Biochemist: An arginine stands out on a loop of this site on beta-D-galactosidase Rv1717, from Actinomycetes. The binder is a nanobody, numbered sequentially rather than by an antibody scheme.

The target sequence is: MKLTRASQAPRYVAPAHHEVSTMRLQGREAGRTERFWVGLSVYRPGGTAEPAPTREETVYVVLDGELVVTVDGAETVLGWLDSVHLAKGELRSIHNRTDRQALLLVTVAHPVAEVA

The starting nanobody is: EVQLLESGGGEVQPGGSLRLSCAASGFEVSDNQMSWYRQAPGKQREWVSTISTDGEIWYAESVKGRFTISRDNAKNTLYLQMSSLRAEDTAVYYCAKWNRLADDPSSSSRSSYYWGQGTLVTVKP

In silico complex, binder last:
């Protein structure tokens, strides 16, 4: 068992994110995991993730507030405990269009080694 | 005023090639994230390729190795070189500019993207 206290979770840099604070809860900078890492993204009002393809299979869960997730030009509004699954390589953007903070739990698969 | 004008569509045999162009005005292609999307009859619009502001390039899995996005900053034009075309590539292709001001309440545009009119690509069966 490996514990990460949220108050001590390591922060990381997420390129092309604006007004968003990002931290690892498990995996990567927060210690070794085999299959996936878990992060928390704090979207301030107007916080944005620019369109970019997912690098690996991804699940988003909104823990608080409201976020708009856009895939293939189609917008989906996620509220409390709503979740979405994205396959590897899906182009997505995320917007906090509210005047309140939103919390996004992010689970991302580790890259799969090349199969021989 | 942002304008995007696609051209280069047409009919082609399987395995053939086409080059799509998108003439842009009202902004610099080099300073913006630019994309190609497509919509086949009866299907939802789907992402094809993107070139980011810093020049990073991405492709949908369905087109990797067959399509190449590029831009000519002097002509302010975005390109999509398509090769090894298949029947499933038949669609209207759209040039798109990401609108970073979509969530700005002072903006007159509320869409996340500015879209061109589209150009039809038909790959014969």
């Amino acid at each position: 068992m490996k514990l990460t206290r949220a108050s001590q979770a390591p922060r990381y840099v997420a390129p092309a994110h604006h007004e968003v604070s990002t931290m690892r809860l498990q995996g990567r900078e927060a210690g070794r995991t085999e299959r996936f890492w878990v992060g928390l993204s704090v979207y301030r009002p107007g916080g944005t993730a620019e369109p970019a393809p997912t690098r690996e299979e991804t699940v988003y869960v909104v823990l608080d507030g409201e976020l708009v997730v856009t895939v293939d030009g189609a917008e989906t509004v996620l509220g409390w405990l709503d979740s979405v699954h994205l396959a590897k390589g899906e182009l997505r953007s995320i917007h906090n269009r509210t005047d309140r903070q939103a919390l996004l739990l992010v689970t991302v698969a580790h890259p799969v080694a090349e199969v021989a | 005023e942002v304008q995007l004008l696609e051209s280069g569509g047409g009919e082609v045999q399987p395995g053939g090639s086409l080059r799509l162009s998108c003439a842009a005005s009202g902004f610099e292609v080099s300073d913006n994230q630019m994309s190609w999307y497509r919509q086949a009859p009866g299907k939802q619009r789907e992402w094809v390729s993107t070139i980011s502001t810093d020049g990073e390039i991405w492709y949908a899995e369905s087109v990797k190795g067959r399509f190449t996005i590029s831009r000519d900053n002097a002509k302010n034009t975005l390109y999509l070189q398509m090769s090894s075309l298949r029947a499933e590539d038949t669609a209207v292709y759209y040039c798109a500019k990401w609108n970073r001001l979509a969530d700005d309440p002072s903006s007159s545009s509320r869409s996340s993207y500015y879209w061109g009119q589209g150009t039809l690509v038909t790959v014969k069966p």

What happens with Q33->D, in the nanobody's CDR1?

Structural biologist: All the structures and binding effects here come from computation, not measurement. Q33 rests against target P51 and hydrogen-bonds to its backbone. With aspartate, predicted affinity falls sharply. No reliable pose emerges, but the shorter side chain probably loses that bond while bringing negative charge near target E50.

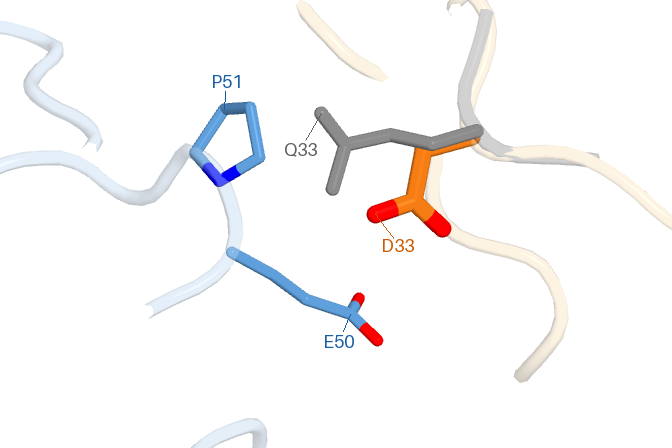
Q33->D beside target E50 and P51, with the old side chain gray, the new one orange and target residues blue. Throughout, dashed lines are the polar contacts of just the one model drawn; the text follows the consensus of the predictions, so the two can differ.

Biochemist: What about Y113->R, in CDR3?

Structural biologist: Y113 only grazes target P51 and L91. The mutant ranks far lower than the start. Its placement is uncertain, though a charged side chain may be a poor substitute for a ring beside those nonpolar residues.

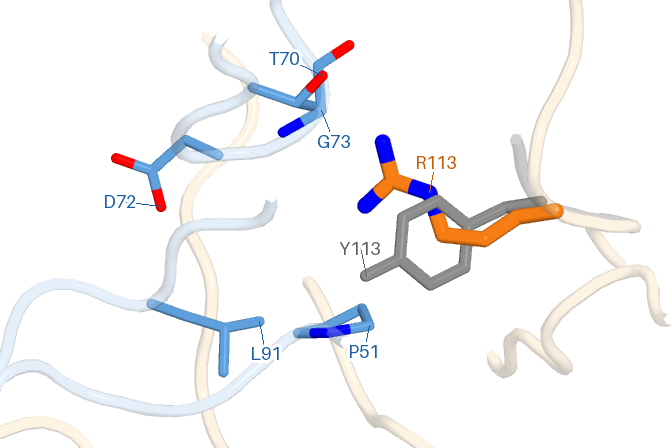
Y113->R with target P51, T70, D72, G73 and L91.

Biochemist: And its neighbor, with S112->M?

Structural biologist: S112 hydrogen-bonds to target E75 and R97. Computed binding goes down steeply with methionine. There is no dependable pose, but losing the hydroxyl and adding bulk could both contribute.

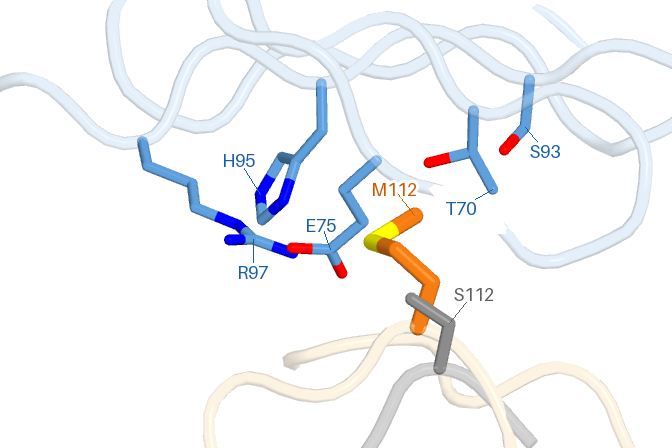
S112->M near target T70, E75 and R97.

Biochemist: How does W58->Y fare in CDR2?

Structural biologist: W58 lies against target A52 and P53. Tyrosine is predicted to weaken binding greatly. The geometry is unresolved; perhaps the smaller ring covers too little of this nonpolar patch.

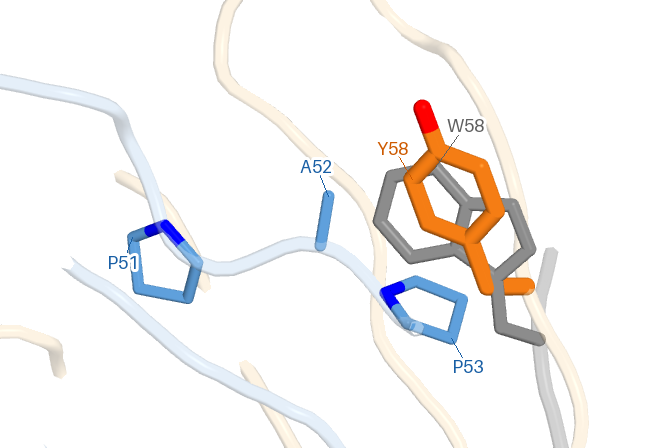
W58->Y beside target P51, A52 and P53.

Biochemist: What does S112->E do?

Structural biologist: It replaces the serine bonded to target E75 and R97, and the mutant ranks lower than the start. No trustworthy pose results. Glutamate might attract the arginine, but it also brings extra length and a like charge toward target E75.

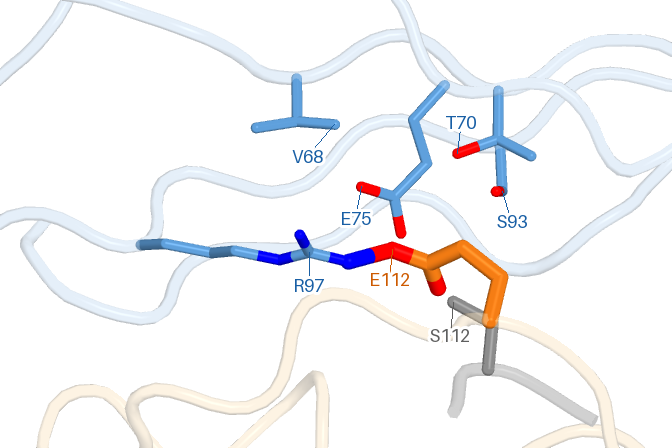
S112->E among target V68, T70, E75, S93 and R97.

Biochemist: And W98->D, in CDR3?

Structural biologist: W98 presses against target T48, E50 and P51. Predicted affinity falls a long way. The complex is too uncertain to read, but aspartate presumably gives up broad packing and puts an acid beside target E50.

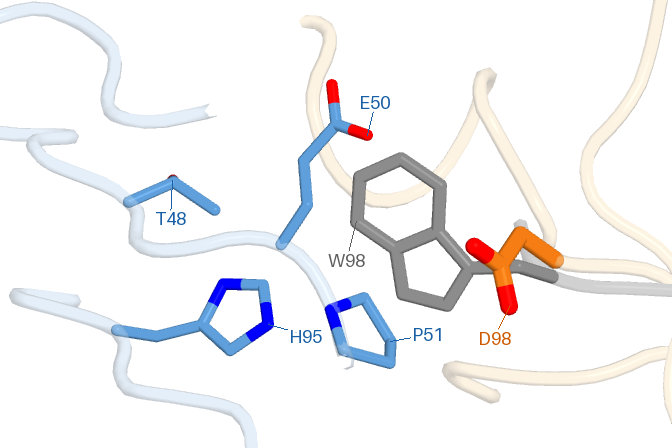
W98->D with target T48, E50, P51 and H95.

Biochemist: What about a positive charge, S112->R?

Structural biologist: This again removes the hydroxyl that bonds to target E75 and R97. The mutant underperforms badly in silico and has no settled pose. With nonpolar, acidic and basic replacements all ranking lower, size or precise hydrogen bonding seems more important here than charge.

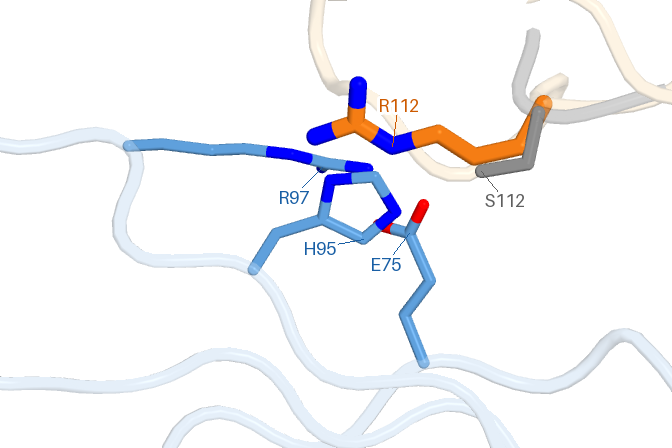
S112->R near target E75, H95 and R97.

Biochemist: How about R100->N, also in CDR3?

Structural biologist: R100 makes only glancing contact with target E50. Computed binding goes down. The pose is doubtful, though the loss of a loose attraction between opposite charges is a plausible cause.

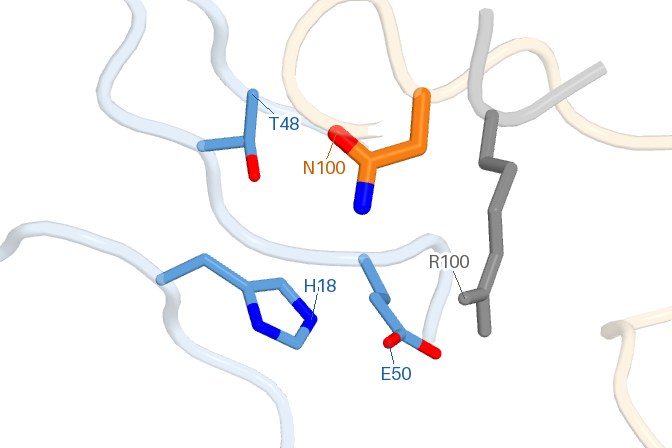
R100->N with target H18, T48 and E50.

Biochemist: What does Q33->Y give?

Structural biologist: It replaces the glutamine that touches target P51 and bonds to its backbone. Predicted affinity rises sharply, making this the best design so far. Y33 lies against target E50 and P51 and hydrogen-bonds to E50, so it probably benefits from combining a broad ring with a polar tip. Elsewhere, binder Y37 gains contact with target G73, binder W98 bonds to target S93, and binder S112 settles against target E75.

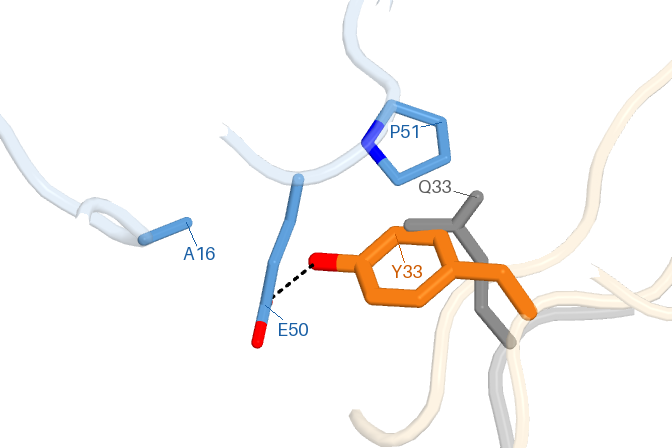
Q33->Y beside target A16, E50 and P51.

Biochemist: With Y33 carried forward, what does S112->H do?

Structural biologist: Here S112 hydrogen-bonds to target T70, E75 and R97, nestles against T70 and E75, and has a backbone hydrogen bond to E75. Histidine is predicted to weaken binding severely relative to the Y33 design. No clear pose emerges. Histidine can form hydrogen bonds too, so the likely problem is fitting a ring into serine's space.

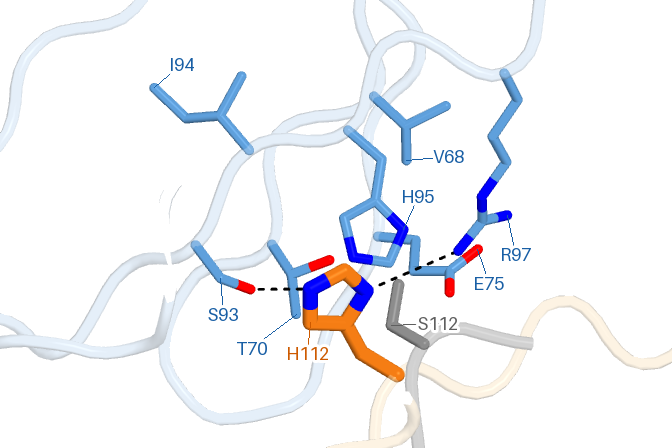
S112->H among target T70, E75, S93, H95 and R97.

Biochemist: And W58->Y on this background?

Structural biologist: W58 still covers target A52 and P53. The mutant ranks far lower than the best design so far. Tyrosine keeps the contact with target P53 but loses A52, which suggests that spanning the patch takes tryptophan's larger ring system.

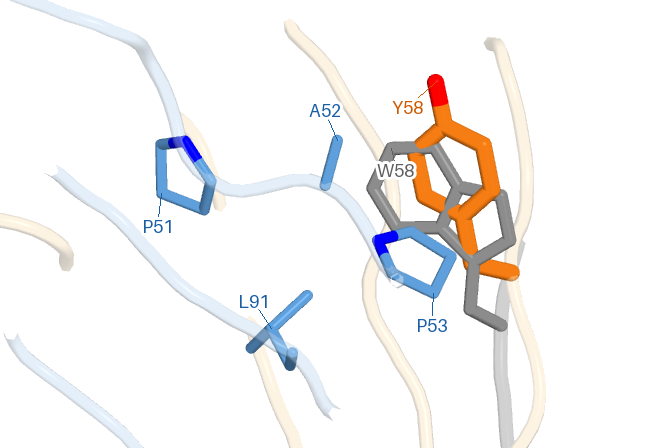
W58->Y with target P51, A52, P53 and L91.

Biochemist: What about Y113->F?

Structural biologist: Y113 now rests on target T70 and G73. With phenylalanine, computed binding goes down heavily, and the pose becomes unreliable. Only the hydroxyl is removed, which points to a role for it, but the modelled contacts don't explain what that is.

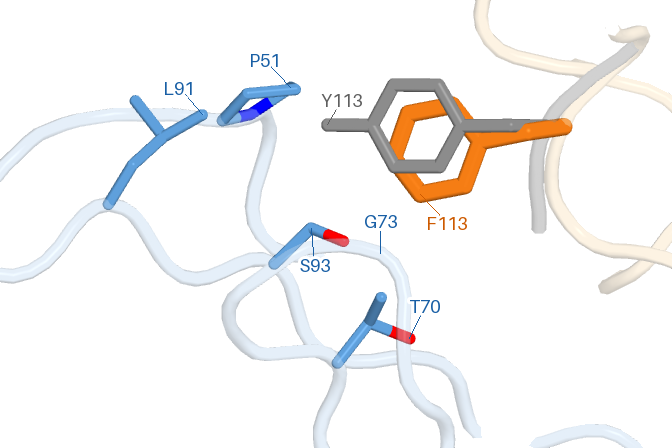
Y113->F near target P51, T70, G73, L91 and S93.

Biochemist: How does W98->R compare?

Structural biologist: In this design W98 contacts target E50, P51, S93 and H95, and hydrogen-bonds to S93. Predicted affinity falls steeply. Arginine yields no convincing pose despite the nearby acid. Since aspartate also ranks far lower, the flat indole and its hydrogen bond probably matter more than either charge.

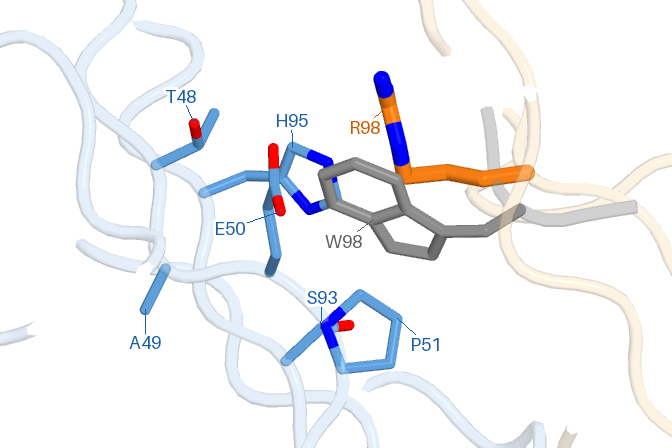
W98->R among target E50, P51, S93 and H95.

Biochemist: And the charge reversal R110->D, in CDR3?

Structural biologist: R110 lies along target R97 and bonds to it through the backbone. The mutant underperforms in silico by a wide margin. Its arrangement is uncertain, and charge alone would suggest the opposite result. The long arginine may supply packing or support the loop's shape in a way aspartate cannot.

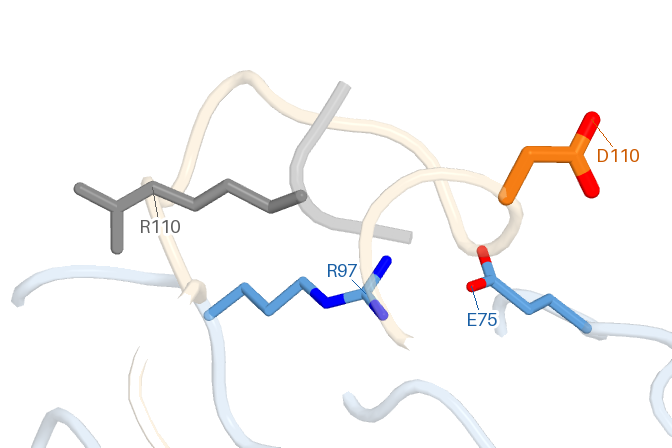
R110->D beside target E75 and R97.

Biochemist: What about the opposite swap in that loop, D103->R?

Structural biologist: D103 has no persistent contact with the target. Computed binding goes up, and this becomes the best design so far. R103 leans on target R97 and hydrogen-bonds to the backbone of target T98, so its longer reach is the likely advantage. Binder A102 also gains contact with target R97, while binder L101 loses its contact with target H95.

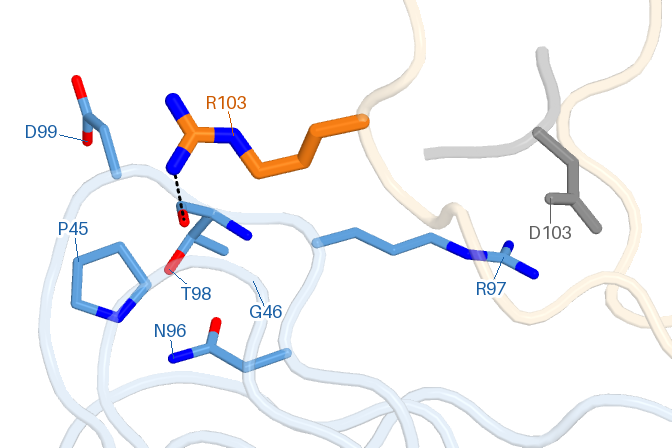
D103->R with target G46, R97, T98 and D99.

Biochemist: Keeping Y33 and R103, what does L101->G do?

Structural biologist: That CDR3 leucine now has no lasting hold on the target. Glycine is predicted to strengthen binding, so it is kept. G101 just brushes target H95; binder W98 gains contact with target T48, and binder A102 loses its contact with target R97. Those shifts don't clearly explain the gain, though less bulk or a freer backbone might help the loop settle.

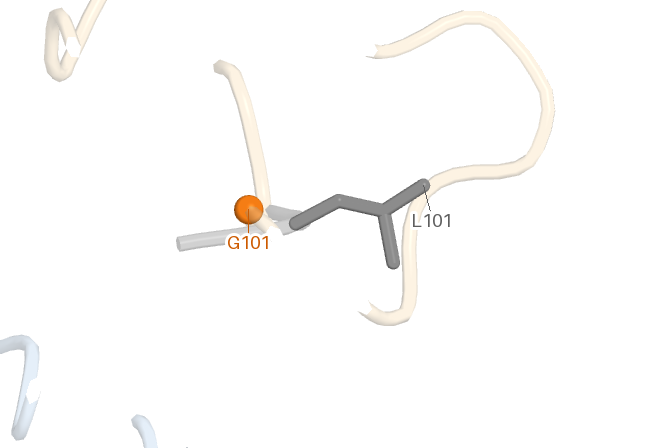
L101->G in the nanobody, with no target residue close enough to be drawn.

Biochemist: And P105->S on top of those?

Structural biologist: P105, also in CDR3, makes no regular target contact. The mutant ranks higher and becomes the best design so far. Serine has no regular contact either, so the effect is probably indirect, perhaps from releasing proline's backbone constraint. Binder A102 now meets target H95 and R97, and binder R103 reaches target G46. In exchange, binder T50 loses contact with target L91, and binder S112 loses its hydrogen bond to target R97.

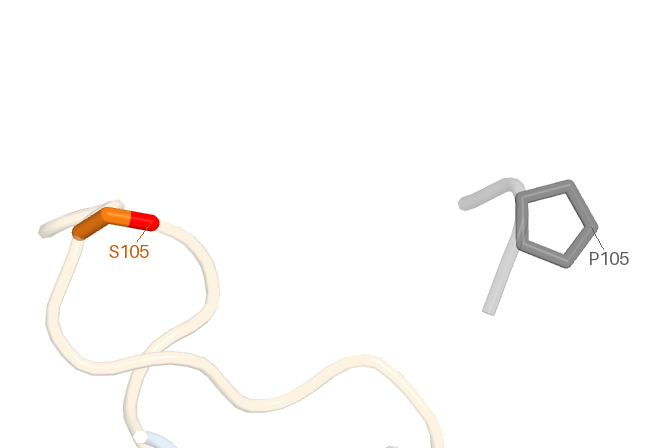
P105->S in the nanobody, with no target residue near enough to show.

Biochemist: With S105 in place, what about D104->I?

Structural biologist: D104 sits against target R97, forming a salt bridge and a backbone-to-backbone hydrogen bond, but it is also near the like charge of target E66. Predicted affinity falls. Isoleucine preserves the packing and backbone bond while losing the salt bridge, which suggests that the bridge outweighs any repulsion from target E66.

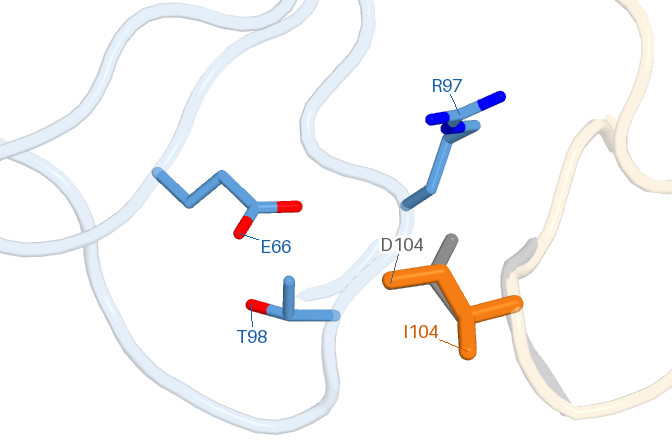
D104->I beside target E66, R97 and T98.

Biochemist: Which design ranks highest overall?

Structural biologist: The one carrying Q33->Y + L101->G + D103->R + P105->S. It ranks far higher than the start, and its interface is predicted with confidence.

Its sequence is: EVQLLESGGGEVQPGGSLRLSCAASGFEVSDNYMSWYRQAPGKQREWVSTISTDGEIWYAESVKGRFTISRDNAKNTLYLQMSSLRAEDTAVYYCAKWNRGARDSSSSSRSSYYWGQGTLVTVKP

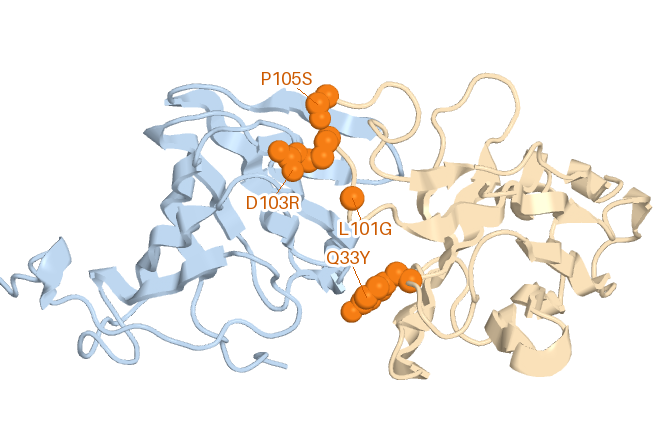
The whole final complex, with the target pale blue, the binder pale orange and side chains that differ from the start as orange spheres.

Biochemist: So what does this target want from a binder?

Structural biologist: The predictions favor aromatic side chains along the target's stretch from T48 to P53. Binder Y33 covers target E50 and P51, binder W58 spans target A52 and P53, and binder W98 packs broadly while bonding to target S93. Binder R100 adds a salt bridge to target E50.

Around target T70, they favor a small hydroxyl side chain at binder position 112, which also meets target E75, and tyrosine at 113. The nanobody's framework adds contacts around target D72, G73 and L91 through Y37, W47 and W115, though no edit tests them.

Around target R97, they favor binder R103, which in the final model also forms a salt bridge with target D99, along with binder D104 and R110. Glycine at binder position 101 and serine at 105 are preferred, probably for their effect on loop shape.

In the binder, the predictions argue against an acid at 33 or 110, either charge at 98, a smaller ring at 58, larger side chains at 112, phenylalanine or arginine at 113, and removing the charge at 100 or 104.